A binder for this site on pyridoxamine 5'-phosphate oxidase from Streptomyces has to suit a chemically mixed surface. Small nonpolar side chains of alanine, valine and proline lie among aspartates, arginines, a histidine and a threonine, spread over helices, strands and loops. The problem is to cover the nonpolar patches without stripping water from polar groups and leaving them unpaired. All structures and outcomes here come from computation, with no assay behind any verdict.

Target sequence: MVQNDAFRALDRQECLRLLAKVPVGRVVYTRHALPAVLPVNFTLDPDASVVLRTSAASDLVRAIDGVVVAFEADEWHAATQSGWSVVVTGQAAVVTDPAEHDRLSESGPTSWMPIRDGVFVRIEPGMVTGREVIGARYSA

Starting nanobody (VHH) sequence: EVQLVESGGGVVQPGGSLRLSCVASRIDYILLLIAWYRQTPGNQRDWLATISYGGTTSYADSVKGRFTVSRDNAKNTVYLQMNSLRPEDTALYYCRDLVTEYWGQGTLVTVSS

Predicted starting complex, target first:
Amino acid sequence: MVQNDAFRALDRQECLRLLAKVPVGRVVYTRHALPAVLPVNFTLDPDASVVLRTSAASDLVRAIDGVVVAFEADEWHAATQSGWSVVVTGQAAVVTDPAEHDRLSESGPTSWMPIRDGVFVRIEPGMVTGREVIGARYSA
Amino acid sequence: EVQLVESGGGVVQPGGSLRLSCVASRIDYILLLIAWYRQTPGNQRDWLATISYGGTTSYADSVKGRFTVSRDNAKNTVYLQMNSLRPEDTALYYCRDLVTEYWGQGTLVTVSS
Repeated sequence: MVQNDAFRALDRQECLRLLAKVPVGRVVYTRHALPAVLPVNFTLDPDASVVLRTSAASDLVRAIDGVVVAFEADEWHAATQSGWSVVVTGQAAVVTDPAEHDRLSESGPTSWMPIRDGVFVRIEPGMVTGREVIGARYSA
Repeated sequence: EVQLVESGGGVVQPGGSLRLSCVASRIDYILLLIAWYRQTPGNQRDWLATISYGGTTSYADSVKGRFTVSRDNAKNTVYLQMNSLRPEDTALYYCRDLVTEYWGQGTLVTVSS
């Protein structure tokens, strides 16, 4: 077996660049005292915060507003056994500034589900960590 | 159709206090993301404060420290507590649901000696 760099730790700028490449990630949170994971569309704001759009009445909003959560996005290529994952950990909060709400309604995350009158949730980038997998099969 | 309804306006002396309320006309409509505004004649509506369903708040600099937005989810009601009122606070006060963009009809606050 060839020992190689199966995982390379990514710095913050590499993580942010990779997050900008994909339209979907997962919010990881607590719901009814159990772990929960929900795929969501998202965008990355210039301040490195993750912005998602969801229904104002959703269980997601009720569970995460004002709470520290994790957000994960990744991209994998099975043929080369390579890819990356990034985790952002930070406080989630509903966007309450009307100017920010309006801006995000015009140019923020697009939902693949029809959410015309949703709210936006911002996840602060308190901790940003990432890993890259270099195709270990190729090196064998 | 949903209408938001403000109440609690009135006449008060400078330095006084008022509490405004915002409710929905339909019993099954849940107030979700509620913002307060005020308007003087000939001017645009000015944003004052917003509260989310979970209680996250934000305030305009002009009212921070004097105004407090709060909610009672059991009563499906949002409040604006206004303290240390000044003549400049004289305006028509509206609530707005940022999710649906519905507005109320407004409640008049007059601060005069």

Residues are numbered sequentially along each chain, not by an antibody scheme. In the starting binder, CDR1 rests Leu32 on target Ala56 and Ala57, and Leu33 on target Val119. CDR2 supplies hydrogen bonds, from Ser52 and Thr56 to target Asp65 and from Thr50 and Ser58 to target Thr96, while its Tyr53 lies against target Arg62. Framework Trp47 and CDR3 Leu98 meet target Pro98, and CDR3 Val99 touches target Ala56 and Asp117. Every mutation is in the binder, and each mutant is made from and compared with the working design, the best one so far.

Tyr53 to Gly with Leu98 to Phe is predicted to be deleterious. The first mutation removes the ring lying against target Arg62, and the second enlarges a residue that touches target Pro98 and makes a backbone hydrogen bond to target His101. The mutant cannot be placed reliably on the target, so its new contacts are unknown and either mutation could be responsible.

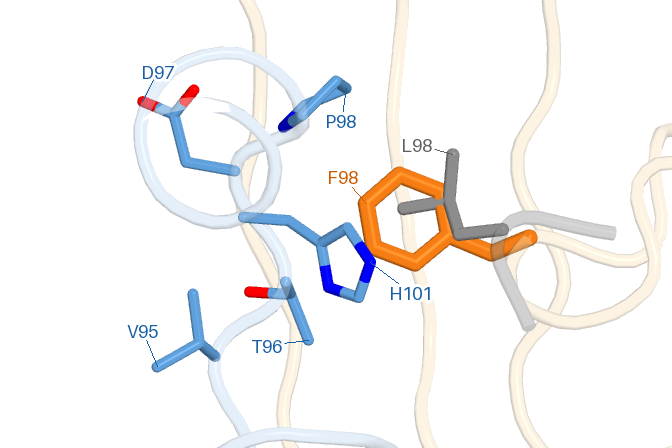
Leu98 to Phe, with the old side chain in gray, the new one in orange and target residues, including Pro98 and His101, in blue. Throughout, dashed lines are the polar contacts of just the one model drawn; the text follows the consensus of the predictions, so the two can differ.

Leu98 to Ala with Val99 to Ile is predicted to bind far worse. The pair shortens the side chain on target Pro98 and adds bulk beside target Ala56 and Asp117. No dependable complex emerges, leaving lost nonpolar contact and crowding as possible explanations.

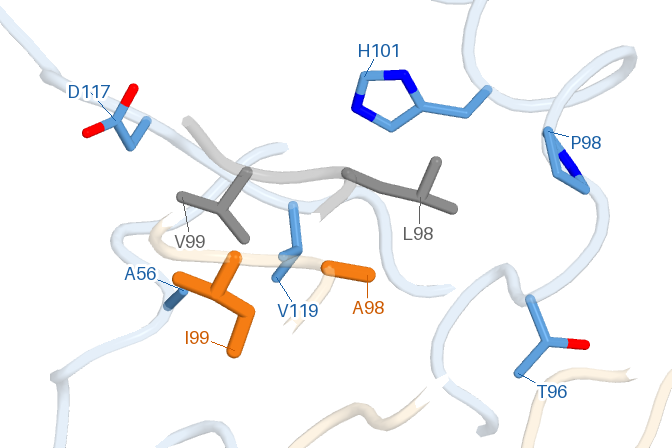
Leu98 to Ala and Val99 to Ile, with target Ala56, Pro98, His101 and Asp117.

Thr56 to Asn, alone, is predicted to be deleterious. The threonine hydroxyl forms a hydrogen bond to target Asp65. An amide can also donate such a bond, although with a different reach, but the mutant's position is too uncertain to show whether it does.

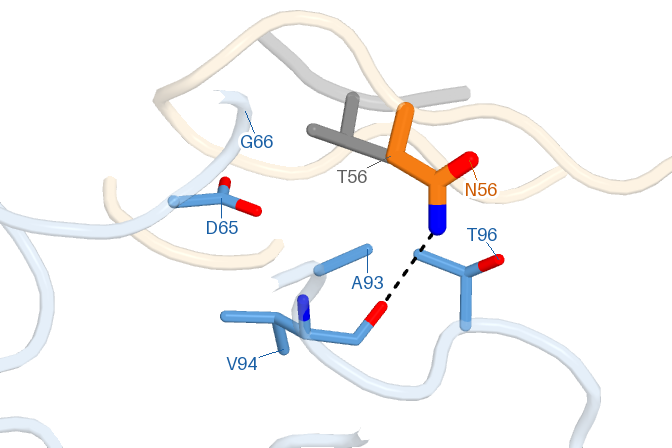
Thr56 to Asn near target Asp65, Gly66 and Val94.

Combining Ser52 to Ile with Tyr53 to Asp is predicted to be strongly deleterious. Binder Ser52 bonds to target Asp65 and touches target Val94, while the tyrosine covers target Arg62. Isoleucine has no hydroxyl to offer the carboxylate, a plausible cost, though there is no trustworthy structure to confirm it.

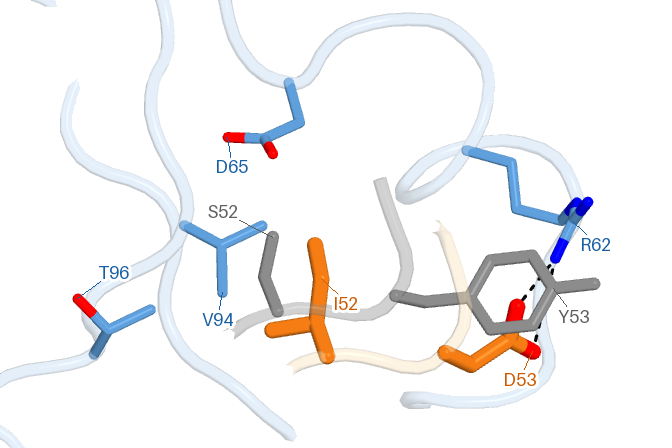
Ser52 to Ile and Tyr53 to Asp, with target Arg62, Asp65 and Val94.

The Ser58 to Ile mutant is predicted to bind much worse. It gives up the hydroxyl that bonds to target Thr96, and no longer settles into a clear binding mode. This edge of CDR2 probably needs the hydrogen bond, a small side chain, or both.

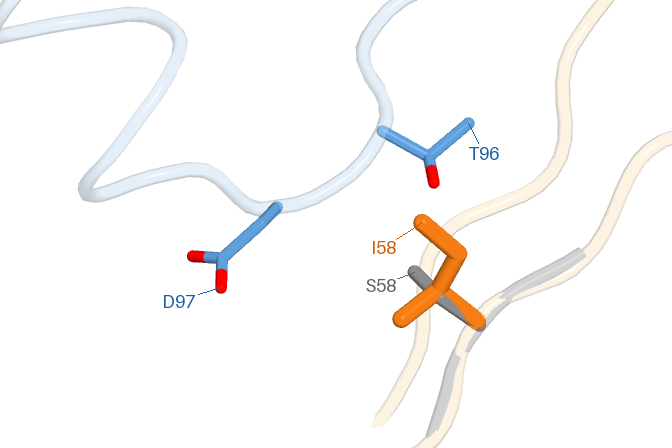
Ser58 to Ile, overlaid on the working design's pose, beside target Thr96 and Asp97.

Val99 to Ala is predicted to be strongly beneficial. Valine touches target Ala56 and Asp117, whereas alanine keeps only the aspartate. A lost contact does not itself explain a gain, but the smaller residue may let its neighbors sit closer: binder Leu33 now also reaches target Val94, and binder Leu98 lies against target His101. This mutant becomes the working design.

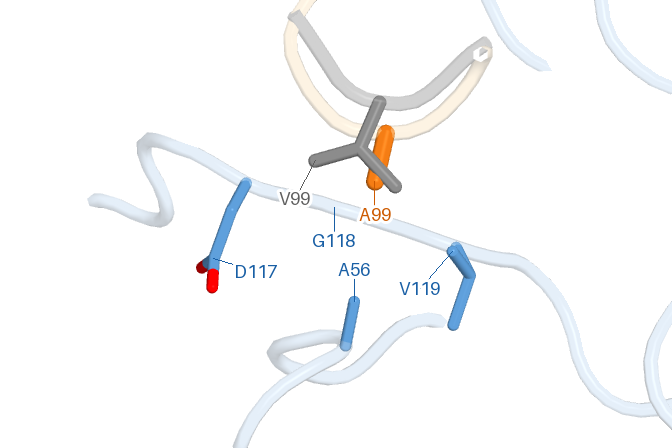
Val99 to Ala among target Ala56, Asp117, Gly118 and Val119.

Gly54 to Thr with Leu98 to Ser is predicted to bind far worse. The CDR2 glycine only grazes target Asp65, while the leucine covers target Pro98 and His101. Serine offers those rings little nonpolar surface, and threonine may strain the CDR2 turn. With no reliable placement, the two effects cannot be separated.

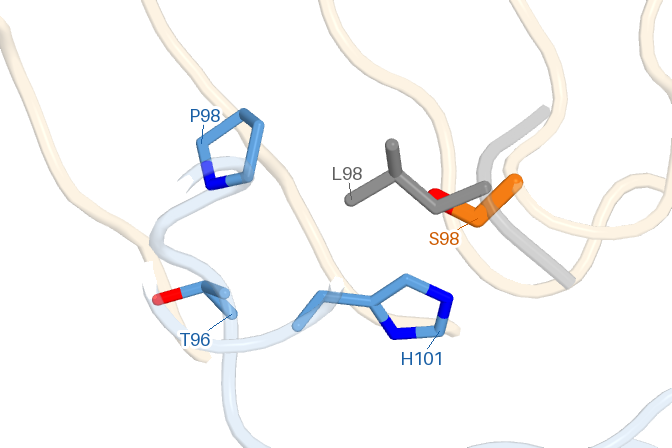
Leu98 to Ser, overlaid on the working design's pose, with target Thr96, Pro98 and His101.

For Leu33 to Trp with Ser52 to Ile, the prediction is strongly deleterious. The leucine fits against target Val94 and Val119, where an indole may be too large, and isoleucine again removes a hydroxyl bonded to target Asp65. The new contacts remain unresolved.

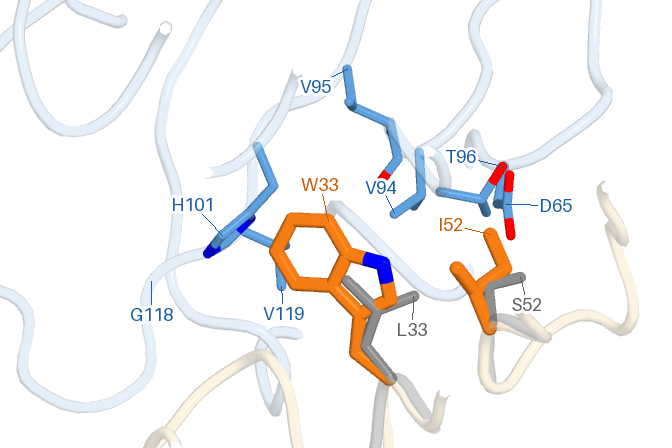
Leu33 to Trp and Ser52 to Ile, overlaid on the working design's pose, with target Asp65, Val94 and Val119.

Tyr53 to Phe with Leu98 to Ile is predicted to be neutral. Phenylalanine still lies on target Arg62, suggesting that the tyrosine hydroxyl is dispensable. Isoleucine keeps contact with target Pro98 and His101, although the backbone hydrogen bond is absent. Neither conservative mutation is carried forward.

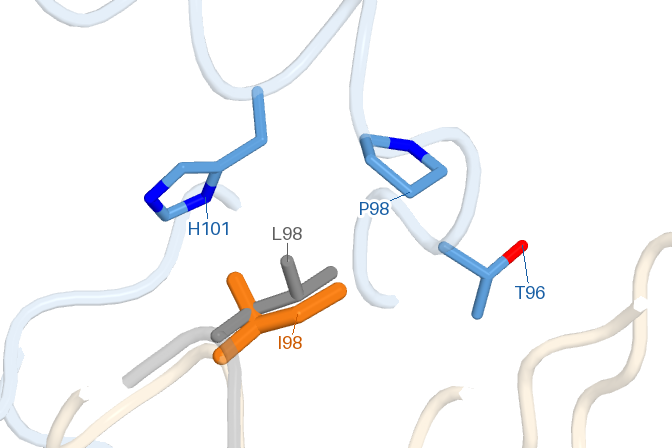
Leu98 to Ile beside target Thr96, Pro98 and His101.

Leu32 to Tyr with Thr56 to Asn is predicted to bind better. In the working design the leucine touches only target Ala56, and the broader tyrosine ring extends to target Ala57 as well. Asparagine preserves the hydrogen bond to target Asp65. Since Thr56 to Asn alone is unfavorable in the starting design, the tyrosine is a plausible source of the gain, but it is never tested separately. Both mutations enter the working design.

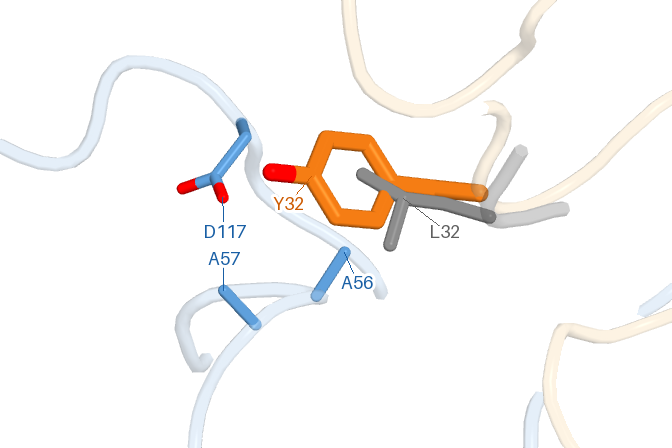
Leu32 to Tyr with target Ala56, Ala57 and Asp117.

Leu33 to Phe with Tyr53 to Pro is predicted to be strongly deleterious. Phenylalanine retains target Val94 and Val119 and adds target Thr96, while proline leaves target Arg62 for target Ala56 and Val61. Touching more residues need not mean fitting better: the larger ring may crowd the interface, or proline may distort CDR2.

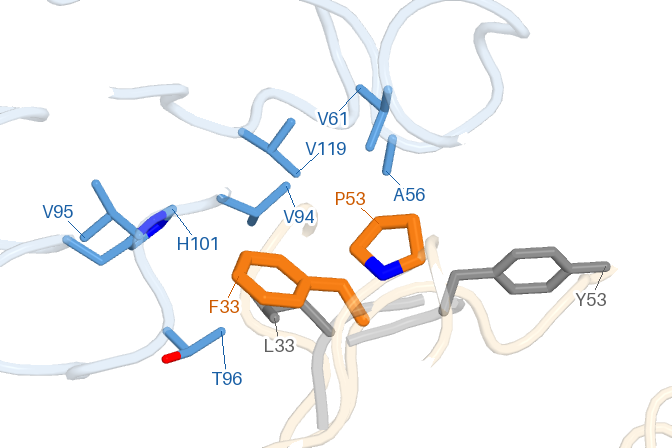
Leu33 to Phe and Tyr53 to Pro, with target Ala56, Val61, Val94, Thr96 and Val119.

Together, Tyr29 to Ser and Ser52 to Thr are predicted to be beneficial. Position 29 in CDR1 has no persistent contact with the target before or after. Binder Ser52 by now only bonds to target Asp65, and threonine keeps that bond while regaining contact with target Val94. A hydroxyl paired with a methyl group suits this polar and nonpolar boundary, although an indirect effect from position 29 cannot be excluded. The working design takes both.

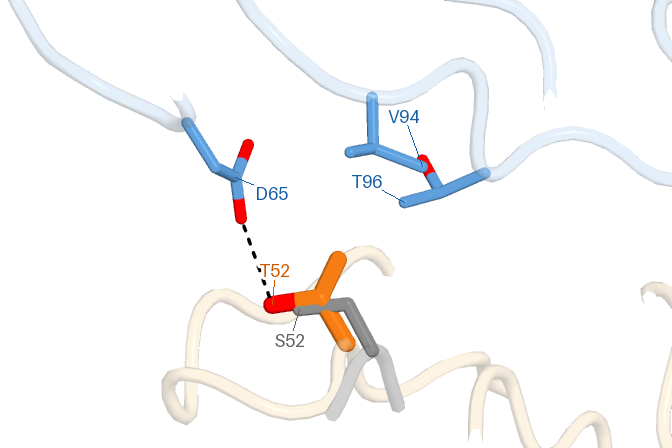
Ser52 to Thr beside target Asp65, Val94 and Thr96.

Tyr53 to Asp, now on its own, is predicted to be neutral. The ring's contact with target Arg62 gives way to a salt bridge, apparently an even trade. This points to Ser52 to Ile as the likelier liability in their earlier pairing, though the surrounding sequence differs. The working design keeps tyrosine.

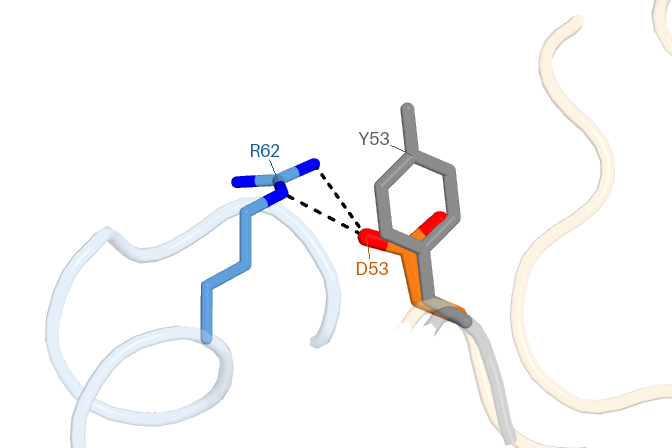
Tyr53 to Asp next to target Arg62.

Leu33 to Arg with Thr100 to Ser is predicted to bind far worse. The leucine sits on target Val94 and Val119, and the CDR3 threonine touches target Asp117. The mutant's orientation is uncertain, but forcing a charge against valines seems more costly than losing a methyl group.

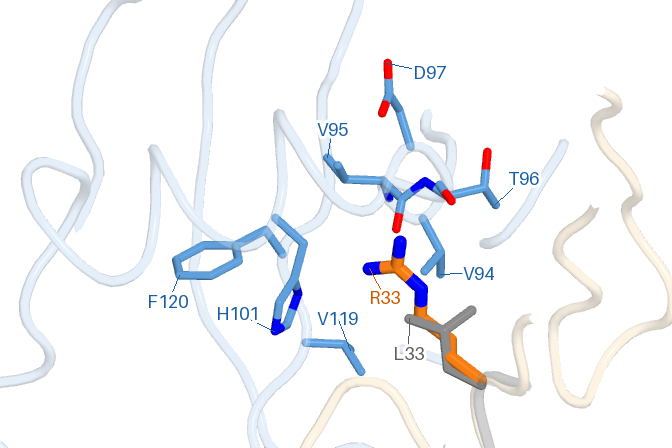
Leu33 to Arg, overlaid on the working design's pose, with target Val94, His101 and Val119.

The single mutation Leu98 to Asp is predicted to be strongly deleterious. A short, charged side chain replaces the one covering target Pro98 and His101, and no well-defined complex results. The likely cost is lost nonpolar contact, together with the difficulty of burying a carboxylate.

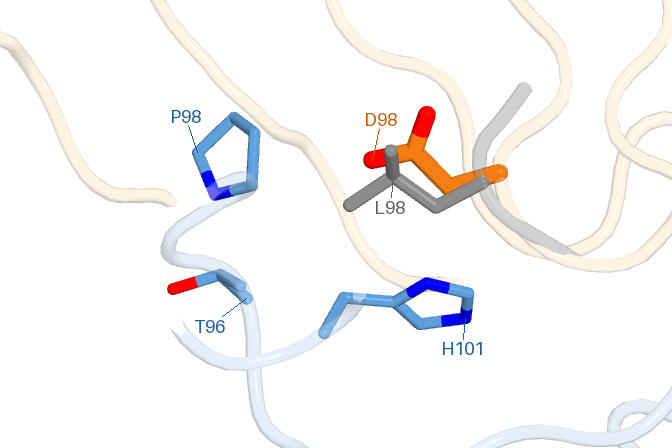
Leu98 to Asp with target Thr96, Pro98 and His101.

Tyr32 to Trp with Arg96 to Val is predicted to bind worse. Tryptophan covers target Ala56 and Ala57 as tyrosine does, but valine loses the CDR3 arginine's salt bridge to target Asp102 and finds no lasting partner. Binder Glu101 also ceases to sit near that aspartate, which should ease repulsion. The missing salt bridge is the most visible loss, though the pair does not isolate it.

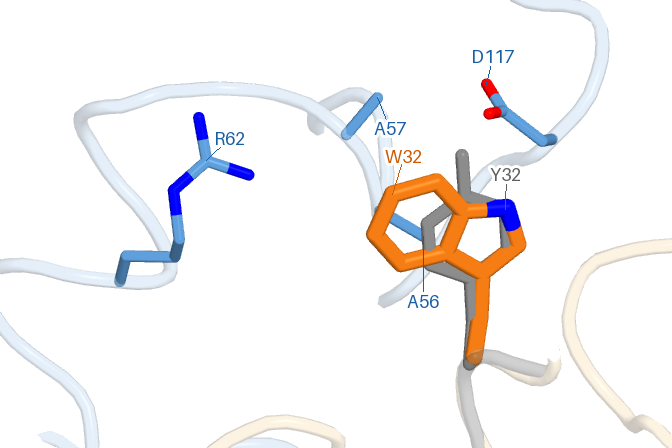
Tyr32 to Trp with target Ala56, Ala57, Arg62 and Asp117.

A strongly deleterious effect is predicted for Tyr53 to Ser with Ala99 to Ile. Serine no longer holds target Arg62, while isoleucine touches target Val119 as well as Asp117. Elsewhere, binder Leu33 loses target Val94 and Val119, and binder Leu98 no longer rests against target His101. The pattern suggests that bulk at position 99 props the surfaces apart, although the serine may contribute.

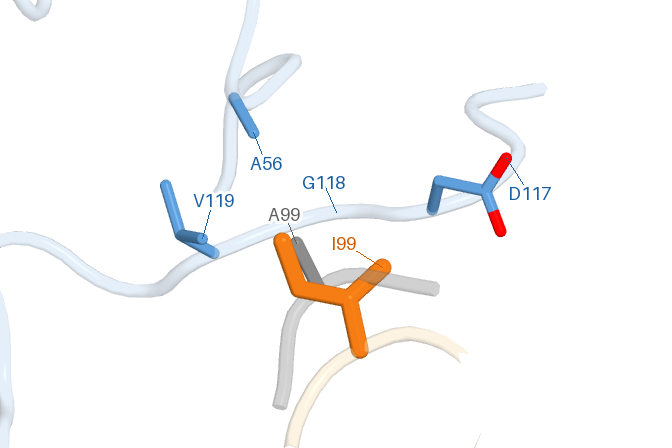
Ala99 to Ile among target Ala56, Asp117, Gly118 and Val119.

Asn56 to Arg with Thr100 to Asn is predicted to be neutral. Arginine replaces the hydrogen bond to target Asp65 with a salt bridge, lies against that residue and target Ala93, and bonds to the backbone of target Val94. Binder Asn100 stays on target Asp117, and binder Glu101 gains a hydrogen bond to target His101. The contacts do not explain why these additions bring no gain, and neither mutation is kept.

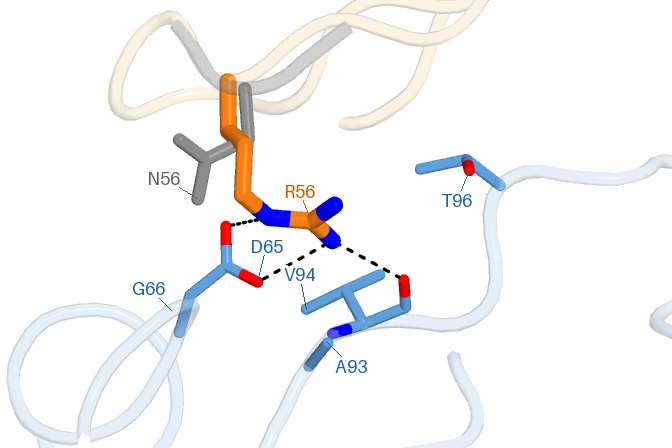
Asn56 to Arg with target Asp65, Ala93 and Val94.

The best design overall carries Tyr29 to Ser, Leu32 to Tyr, Ser52 to Thr, Thr56 to Asn and Val99 to Ala. It is predicted to bind far better than the starting nanobody, and its interface is modelled with confidence.

Final sequence: EVQLVESGGGVVQPGGSLRLSCVASRIDSILYLIAWYRQTPGNQRDWLATITYGGNTSYADSVKGRFTVSRDNAKNTVYLQMNSLRPEDTALYYCRDLATEYWGQGTLVTVSS

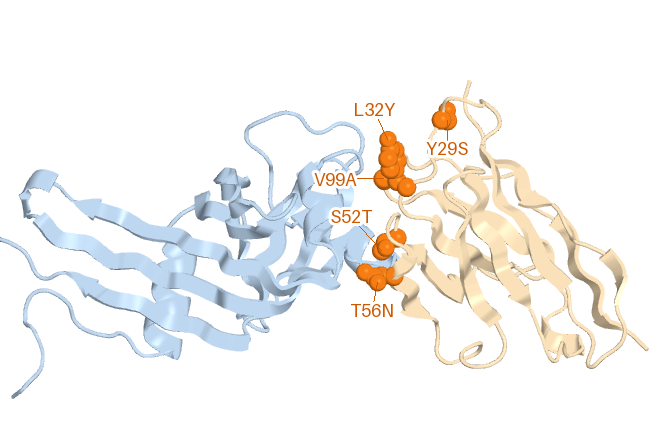
The whole final complex, with the target in pale blue, the binder in pale orange and side chains that differ from the start as orange spheres.

The predictions favor a binder with a closely fitted nonpolar center. Medium-sized aliphatic side chains suit binder position 33, against target Val94 and Val119, and position 98, against target Pro98 and His101, with framework Tyr37 and Trp47 also covering the proline. Position 99 is best kept small, and alanine there gives the only predicted gain traced to a single mutation. An aromatic ring at position 32 appears to suit target Ala56 and Ala57.

Around that center, the predictions favor compact hydroxyl side chains in CDR2, with Thr52 for target Asp65 and Thr50 and Ser58 for target Thr96, and probably binder Arg96 opposite target Asp102. Binder position 53 accepts either an aromatic ring or a carboxylate beside target Arg62. Position 56 holds a hydrogen bond donor for target Asp65, with no clear advantage for asparagine. The clearest things to avoid are aspartate at 98 and isoleucine at 58. Paired mutations also argue, less directly, against bulk at 99, large or charged residues at 33, small residues at 98 and loss of the hydroxyl at 52.